# A helical minibinder on the strands of a bacterial Cache domain

The binder covered a patch of β-strands, bordered by loops and the start of a helix, on a bacterial Cache 3/Cache 2 fusion domain-containing protein.

Target sequence: MASLKSKTEKLGAAKIEGEDMVVGKSVPALYFGTKKMNNNYAVVDEVKNEVSSTATLFVKSGEDFVRVATNVQKDDGSRAIGTVLDPQGKAVAAIRSDKSYYGEANILGKPYVTGYEPIRDLSGKVIGIYYVGYAKTQ

Starting minibinder, 63 residues: QVLDSEEEREFKEEARELFRQAEEVLGPEQARAFVRQFIESYFREEGRSYPNFERFADEVLRQ

Predicted complex (target, then binder):
Amino acid sequence: MASLKSKTEKLGAAKIEGEDMVVGKSVPALYFGTKKMNNNYAVVDEVKNEVSSTATLFVKSGEDFVRVATNVQKDDGSRAIGTVLDPQGKAVAAIRSDKSYYGEANILGKPYVTGYEPIRDLSGKVIGIYYVGYAKTQ
Amino acid sequence: QVLDSEEEREFKEEARELFRQAEEVLGPEQARAFVRQFIESYFREEGRSYPNFERFADEVLRQ
């Protein structure tokens, strides 16, 4: 979590500016400073190289949170971009209550130990989610 | 400003459970770092000052 937050926060303030296509879906575009995060894997891959964690940036899109940058892989080895955070899960419930979630979660049907923290713009509005996690089935 | 003793006990138990889960997949050092991030987020979100944050984190992580 510290690595992911440090690498994004040094780029500048978090904000939503316009929309972008993620796997054929138009979602709000997340920026840190002038850097757009949608479909940009540099940060999440650097986190994996540095601390061996899975990492994701979510963007709030309506009532859901969409994975716009991730190193979490589907069974076919592709990135899980365009998927939503489980709307029935503990993580989204915590984020909707303006809180972080640290604990177990199932991600794409697999158990992880995870941390989820809100991404806030300068007004304090939750616009996305920081995620880090580690697969329990080693 | 500080957790009452019941809230503190419950949070310590939660943090220790998270440490056990993290230690299953991480080495002890990385698991401590992960749980420290949990503790930091909790105190930040509760809007509480951390007069003894380092002592609290050390006690939970047995340092």

Two binder helices lay against the patch, where the target's strands presented Tyr102, Glu104, Val113, Glu117 and Tyr134, and an adjoining loop presented Lys99 and Ser100. All structures and changes in binding described here were predicted, not measured. Each design was made from the best so far, the incumbent, and compared with it.

## Design 1

This design put methionine in place of Phe34, valine in place of Gln37 and glutamine in place of Glu46, all on the binder's second helix. Phe34 had rested on target Tyr102, Val113, Thr114 and Tyr134. Gln37 had touched target Tyr102 and hydrogen-bonded to the Met1 backbone, while Glu46 had grazed target Lys99.

The variant was predicted to bind far worse. No reliable pose emerged, so contacts could not explain the loss.

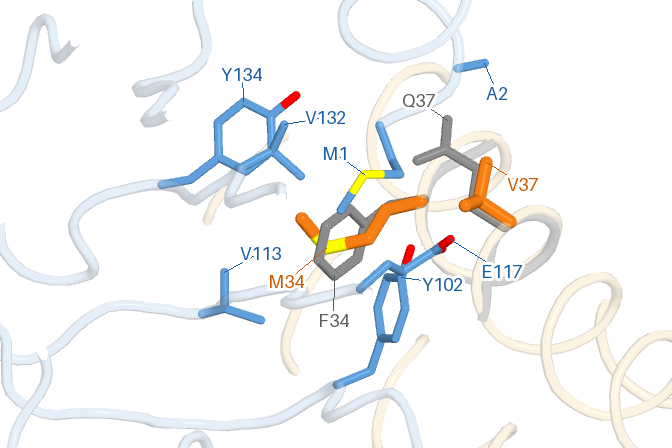
Met34 and Val37 overlaid on the earlier pose near target Met1, Tyr102 and Tyr134, with old side chains gray, new ones orange and target residues blue. These views use one predicted model apiece and draw its polar contacts as dashes; a bond that most other predictions lack is treated as absent in the text.

## Design 2

Glycine stood in place of Ser41 and aspartate in place of Glu45. Ser41 had brushed target Ser100, Tyr102 and Glu117; Glu45 had lain against target Lys99 and hydrogen-bonded to the side chain and backbone of Ser100.

As a result, predicted affinity decreased. Gly41 made no lasting contact, and Asp45 kept only the side-chain bond. Glycine may also have loosened the helix.

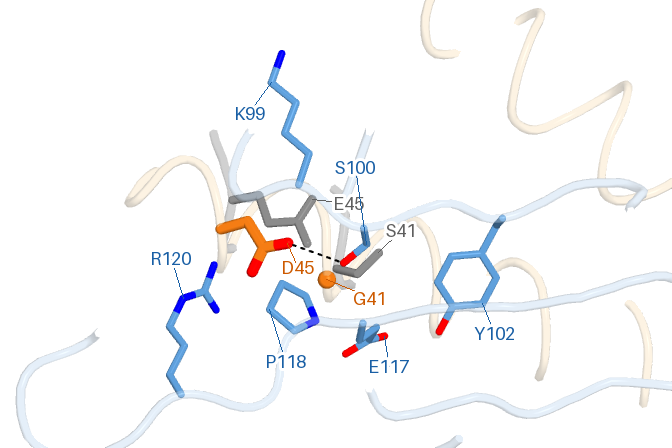
Gly41 and Asp45 beside target Lys99, Ser100 and Tyr102.

## Design 3

The first helix received glutamine in place of Leu18 and arginine in place of Gln21. The old residues had touched target Tyr102 and Glu104, respectively.

With these changes, binding was expected to be far poorer. The binder could not be placed with confidence, perhaps because a polar amide replaced leucine poorly against an aromatic ring.

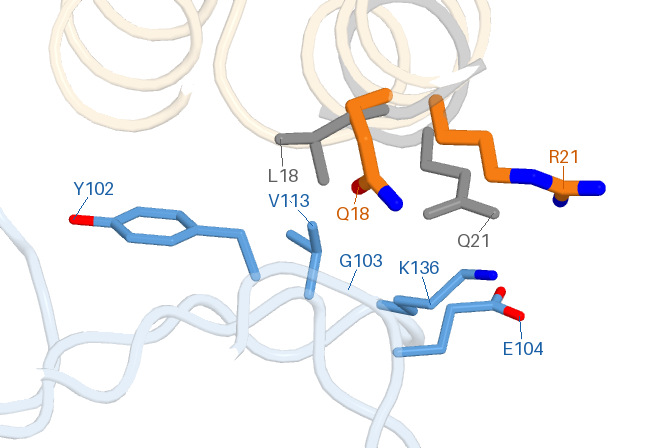
Gln18 and Arg21 overlaid on the earlier pose near target Tyr102 and Glu104.

## Design 4

Methionine in place of Ala22, which had just reached target Val113, accompanied tryptophan in place of Phe34, which had spanned target Tyr102 and Tyr134.

Taken together, the changes appeared in the model to disfavor binding strongly. No dependable pose resulted. Both side chains were larger and may have crowded the interface.

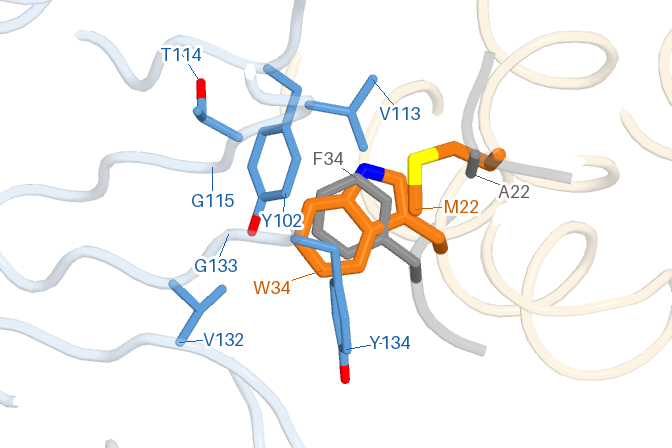
Met22 and Trp34 near target Tyr102, Val113 and Tyr134.

## Design 5

This design had leucine in place of Phe34, over the target's strands, and asparagine in place of Arg44. Arg44 had formed a salt bridge with target Glu117, close to the like charge of target Lys5.

When the pair was modeled, the complex was greatly destabilized. Its geometry was uncertain; losing the ring, the salt bridge or both could have been responsible.

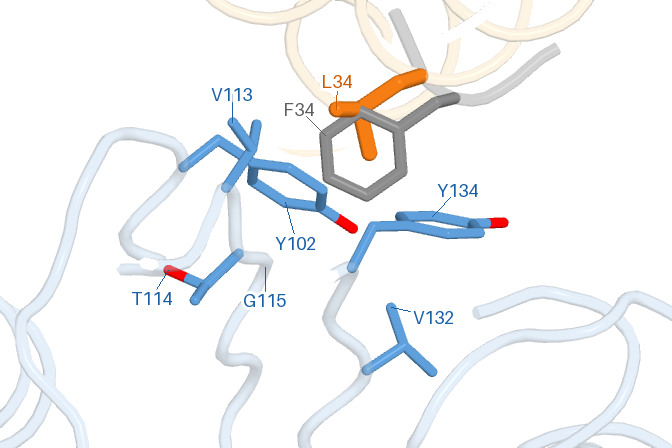
Leu34 near target Tyr102, Val113 and Tyr134.

## Design 6

Isoleucine went in place of Phe38, which had leaned on target Tyr102, and threonine in place of Glu45, which had held the target loop at Ser100.

The variant was expected to bind less tightly than the incumbent. The binder shifted: Ile38 still met target Tyr102, but Thr45 hydrogen-bonded to target Lys5. Binder Phe11 and Ser41 gained contacts, while Phe34 and Gln37 left target Tyr102. Both new residues were β-branched, which may have suited the helix poorly.

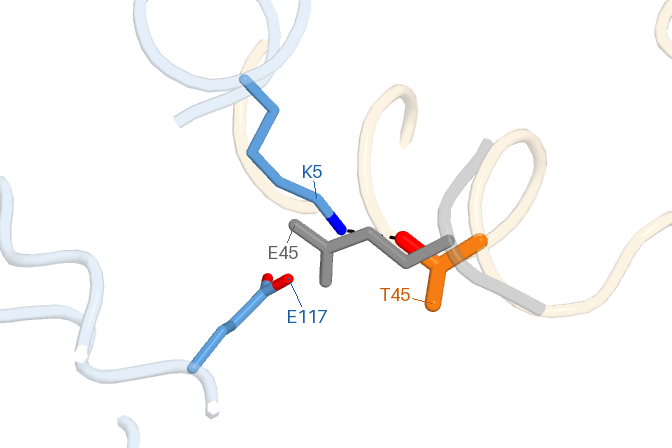
Thr45 near target Lys5 and Glu117, with the old binder overlaid on the new pose.

## Design 7

Leucine in place of Phe34 came with asparagine in place of Glu45 and aspartate in place of Glu46. The ring had covered the target's strands, and the glutamates had faced its Lys99 loop.

This variant was predicted to bind far worse. It lacked a trustworthy pose, leaving the cause unresolved.

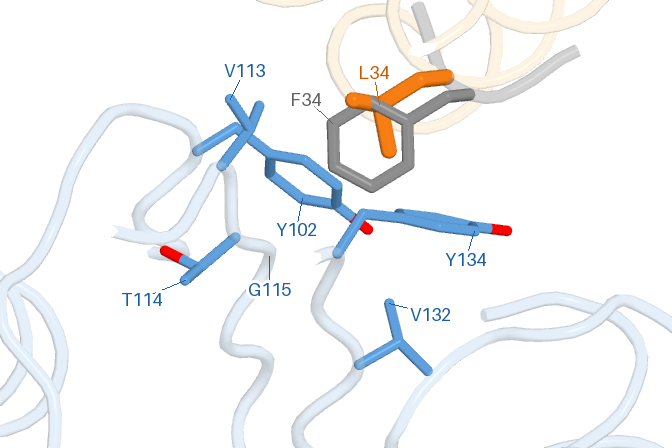
Leu34 beside target Tyr102, Val132 and Tyr134.

## Design 8

The sole change was phenylalanine in place of Leu18, whose partner had been target Tyr102.

Taken on its own, it appeared to favor binding in the model, and the design became the incumbent. Phe18 reached target Gly103 and Val113 as well as Tyr102, suggesting that a broad ring covered the strands more fully. Binder Val25 also gained target Val113, and Phe34 gained target Val132, although binder Glu24 approached the like charge of target Glu104.

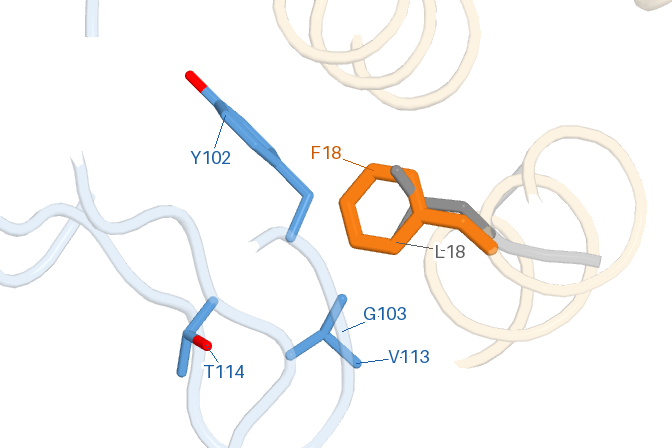
Phe18 with target Tyr102, Gly103 and Val113.

## Design 9

Leucine stood in place of both Phe18 and Phe34, whose rings had shared target Tyr102 and Val113.

Computed affinity decreased as a result. Each leucine retained only target Tyr102, and a new hydrogen bond from binder Gln30 to the backbone of target Val51 evidently did not compensate. The smaller side chains probably covered too little surface.

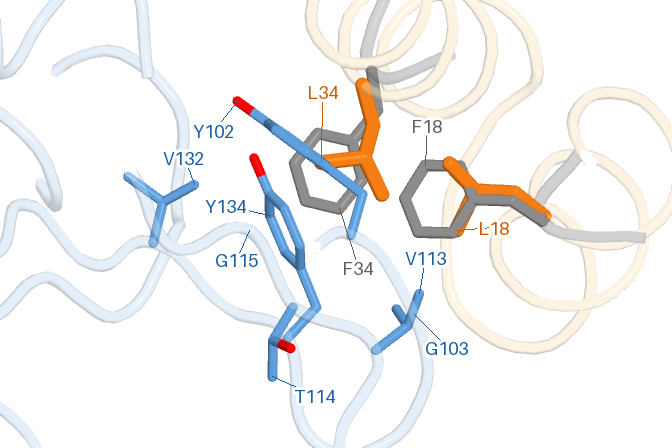
Leu18 and Leu34 near target Tyr102, Val113 and Tyr134.

## Design 10

The changes were aspartate in place of Glu24, leucine in place of Phe34 and glutamine in place of Glu46. Flanking the ring's contacts on the strands, the glutamates had formed salt bridges with target Lys136 and Lys99, respectively.

With all three made, predicted binding was far poorer. Both bridges vanished, and Leu34 kept only target Tyr102 and Tyr134, though binder Ser41 gained a hydrogen bond to target Ser100. Lost charge pairing may have compounded thinner packing.

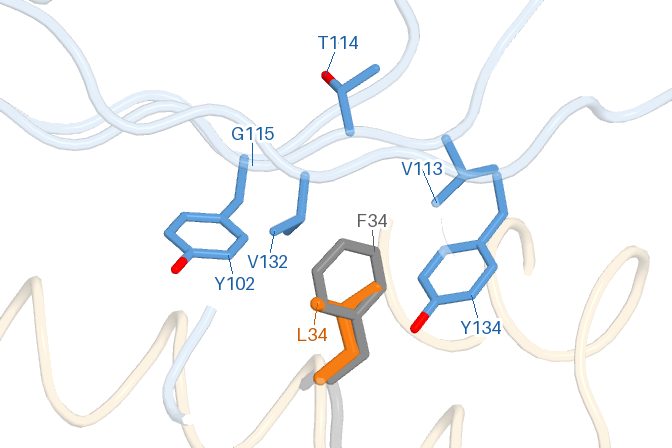
Leu34 with target Tyr102, Thr114 and Tyr134.

## Design 11

Tyrosine in place of Phe34 was paired with aspartate in place of Phe38. Both old rings had pressed against target Tyr102.

Together, the changes appeared to disfavor modeled binding heavily. No convincing pose was found. Burying a hydroxyl or a carboxylate without a partner could have been costly.

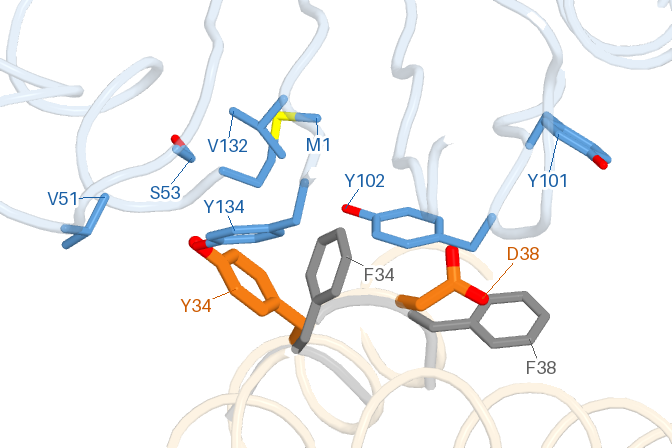
Tyr34 and Asp38 overlaid on the earlier pose near target Tyr102, Val132 and Tyr134.

## Design 12

Arginine went in place of Glu45, the hydrogen-bond partner of target Ser100, and aspartate in place of Glu46, the salt-bridge partner of target Lys99.

When these were modeled, the complex was severely destabilized. The pose was unreliable, but a positive charge beside the target's lysine was a plausible liability.

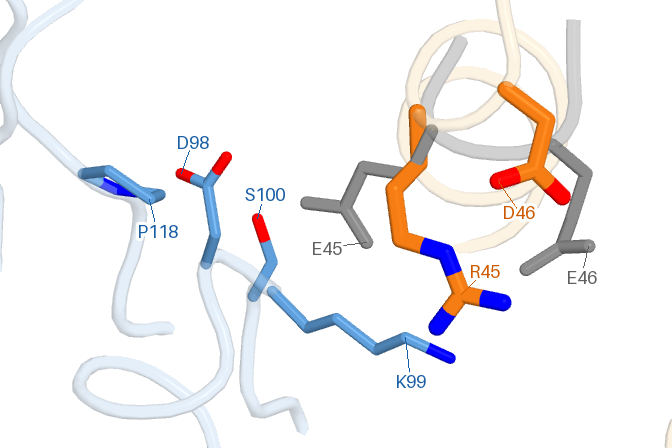
Arg45 and Asp46 overlaid on the earlier pose near target Lys99 and Ser100.

## Design 13

This design carried arginine in place of Phe34, which had sat among the target's tyrosines and valines, and tyrosine in place of Arg44, which had paired with target Glu117.

It was expected to bind much less tightly than the incumbent. No clear placement emerged. A charge on the nonpolar patch and a forfeited salt bridge may both have counted.

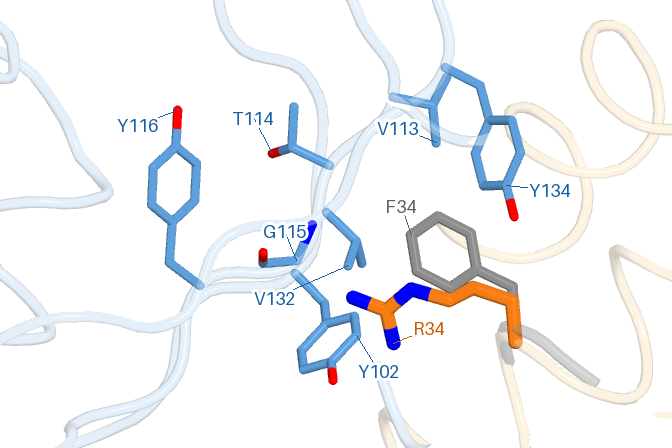
Arg34 overlaid on the earlier pose near target Tyr102, Val113 and Val132.

## Design 14

Tyrosine stood in place of Phe18 and methionine in place of Phe38. Both old rings had touched target Tyr102, with Phe18 extending to target Gly103 and Val113.

The variant was predicted to bind far worse. Yet those contacts survived, and Tyr18 added a hydrogen bond to the backbone of target Thr114. Binder Glu24 lost both its attraction to target Lys136 and its repulsion from target Glu104. The contacts did not explain so large a decline.

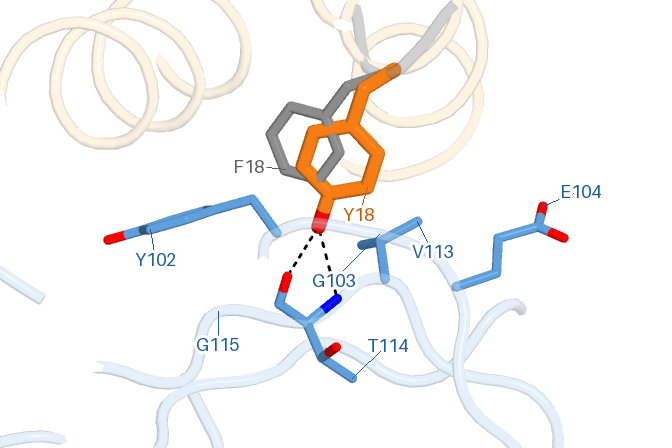
Tyr18 beside target Tyr102, Val113 and Thr114.

## Design 15

Leucine in place of Gln30 joined methionine in place of Phe34 and isoleucine in place of Arg44. On the target, the old residues had respectively skimmed Val51, covered the strands and paired with Glu117.

As a result, predicted affinity fell sharply. The pose was uncertain, though flexible methionine may have been a poor substitute for a flat ring, and isoleucine could form no salt bridge.

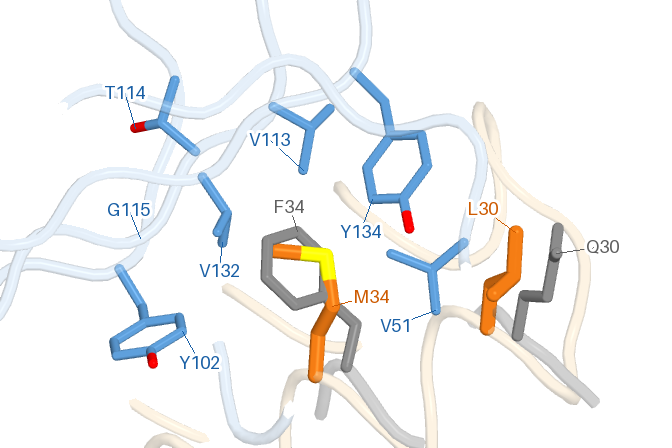
Leu30 and Met34 near target Val51, Tyr102 and Tyr134.

## Design 16

The second helix took glutamate in place of Gln37, alanine in place of Ser41 and aspartate in place of Glu45. Gln37 had bonded to the backbone of target Met1, Ser41 had made only glancing contacts, and Glu45 had held target Ser100.

With these changes, binding was expected to be better, and all three were carried forward. Glu37 hydrogen-bonded to the backbones of target Met1 and Ala2, plausibly because a carboxylate suits the exposed amides at the start of a helix. Ala41 settled against target Tyr102, and binder Gln21 gained a hydrogen bond to target Glu104. Asp45 kept the backbone and side-chain bonds to target Ser100, perhaps better supported by helix-favoring alanine than by the glycine of design 2.

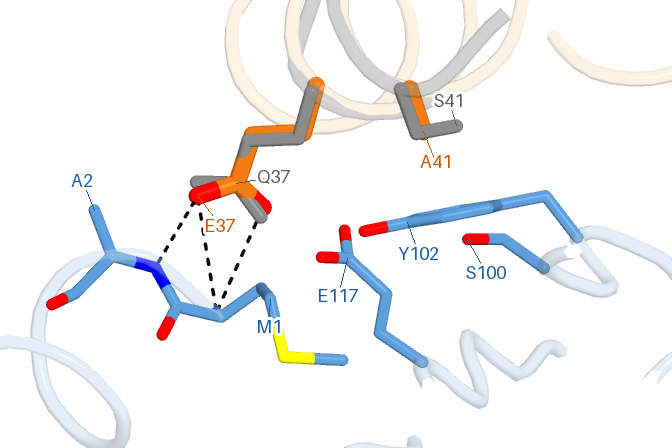
Glu37 and Ala41 with target Met1, Ala2 and Tyr102.

## Design 17

Aspartate went in place of Glu8, alanine in place of Glu29 and glutamine in place of Phe38. Only Phe38 had touched the target consistently, at Tyr102.

As a group, the changes appeared to favor modeled binding, giving a new incumbent. Gln38 still lay against target Tyr102, while Asp8 and Ala29 made no lasting contact. Binder Val25 gained target Tyr134, and Glu24 lost its bridge to target Lys136. A ring at position 38 seemed dispensable, but the source of the gain was unclear.

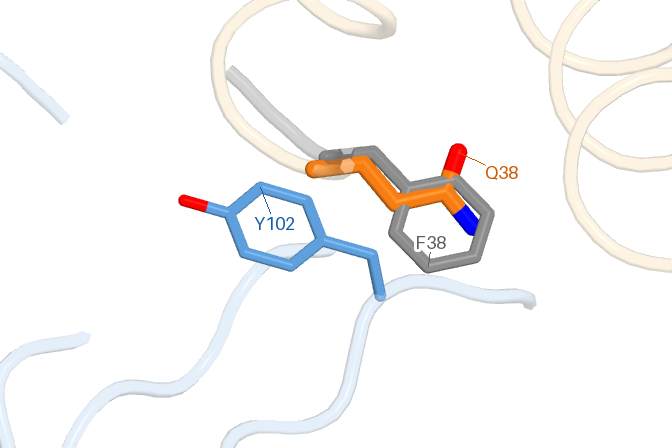
Gln38 beside target Tyr102.

## Design 18

Alanine in place of Gln21 accompanied glutamate in place of Tyr50. Gln21 had touched and hydrogen-bonded to target Glu104; Tyr50, in a binder loop, had made no persistent target contact.

The variant was expected to bind more tightly than the incumbent, and replaced it. Ala21 touched target Glu104 without the hydrogen bond, and Glu50 stayed out of the interface. The contacts offered no explanation, although alanine may have steadied the first helix.

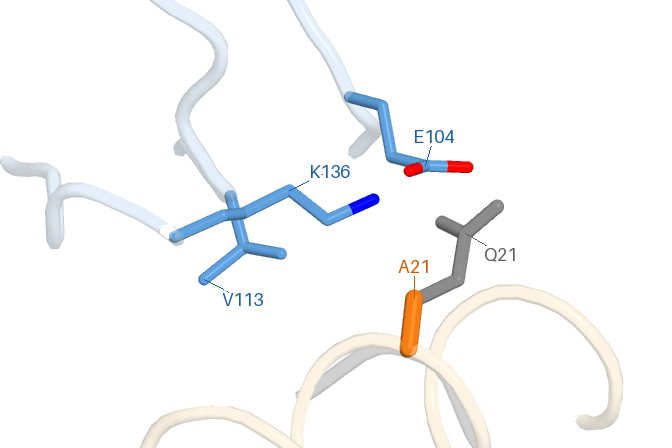
Ala21 near target Glu104, Val113 and Lys136.

## The final complex and the target's preferences

Design 18 was the best overall, with a confidently modeled interface and predicted binding far better than at the start. It carried Asp8, Phe18, Ala21, Ala29, Glu37, Gln38, Ala41, Asp45 and Glu50.

Final sequence: QVLDSEEDREFKEEAREFFRAAEEVLGPAQARAFVREQIEAYFRDEGRSEPNFERFADEVLRQ

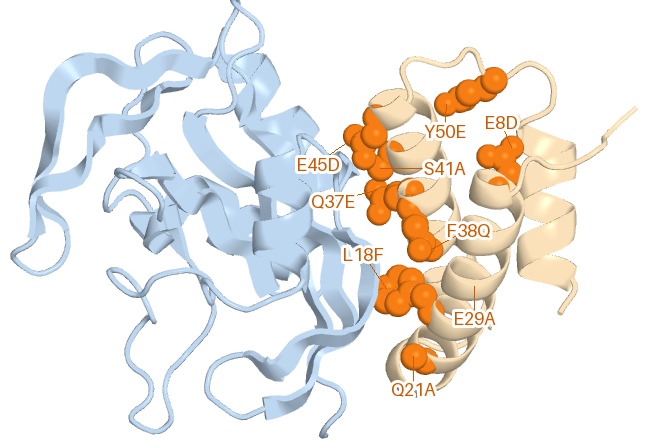
The whole final complex, with the target pale blue, the binder pale orange and side chains that differ from the start as orange spheres.

The predictions favored phenylalanines at binder positions 18 and 34, covering the target's strands around Tyr102, Val113 and Tyr134, with binder Val25 and Leu26 extending the nonpolar contact. Only the benefit of Phe18 was isolated. Every design that replaced Phe34 fared worse, but each also changed something else in its incumbent.

Around that core, they favored polar partners: Glu37 for the target's amino-terminal backbone, Asp45 for target Ser100, Arg44 for target Glu117, and Glu7 and Glu46 for target Lys99. Alanine sufficed at binder positions 21 and 41, as did glutamine at 38.

On the evidence of combined changes, the predictions argued against aliphatic, bulkier or more polar replacements at binder position 34, polar groups at 18, glycine at 41, and loss of the charges at 44 to 46 that matched the target's rim.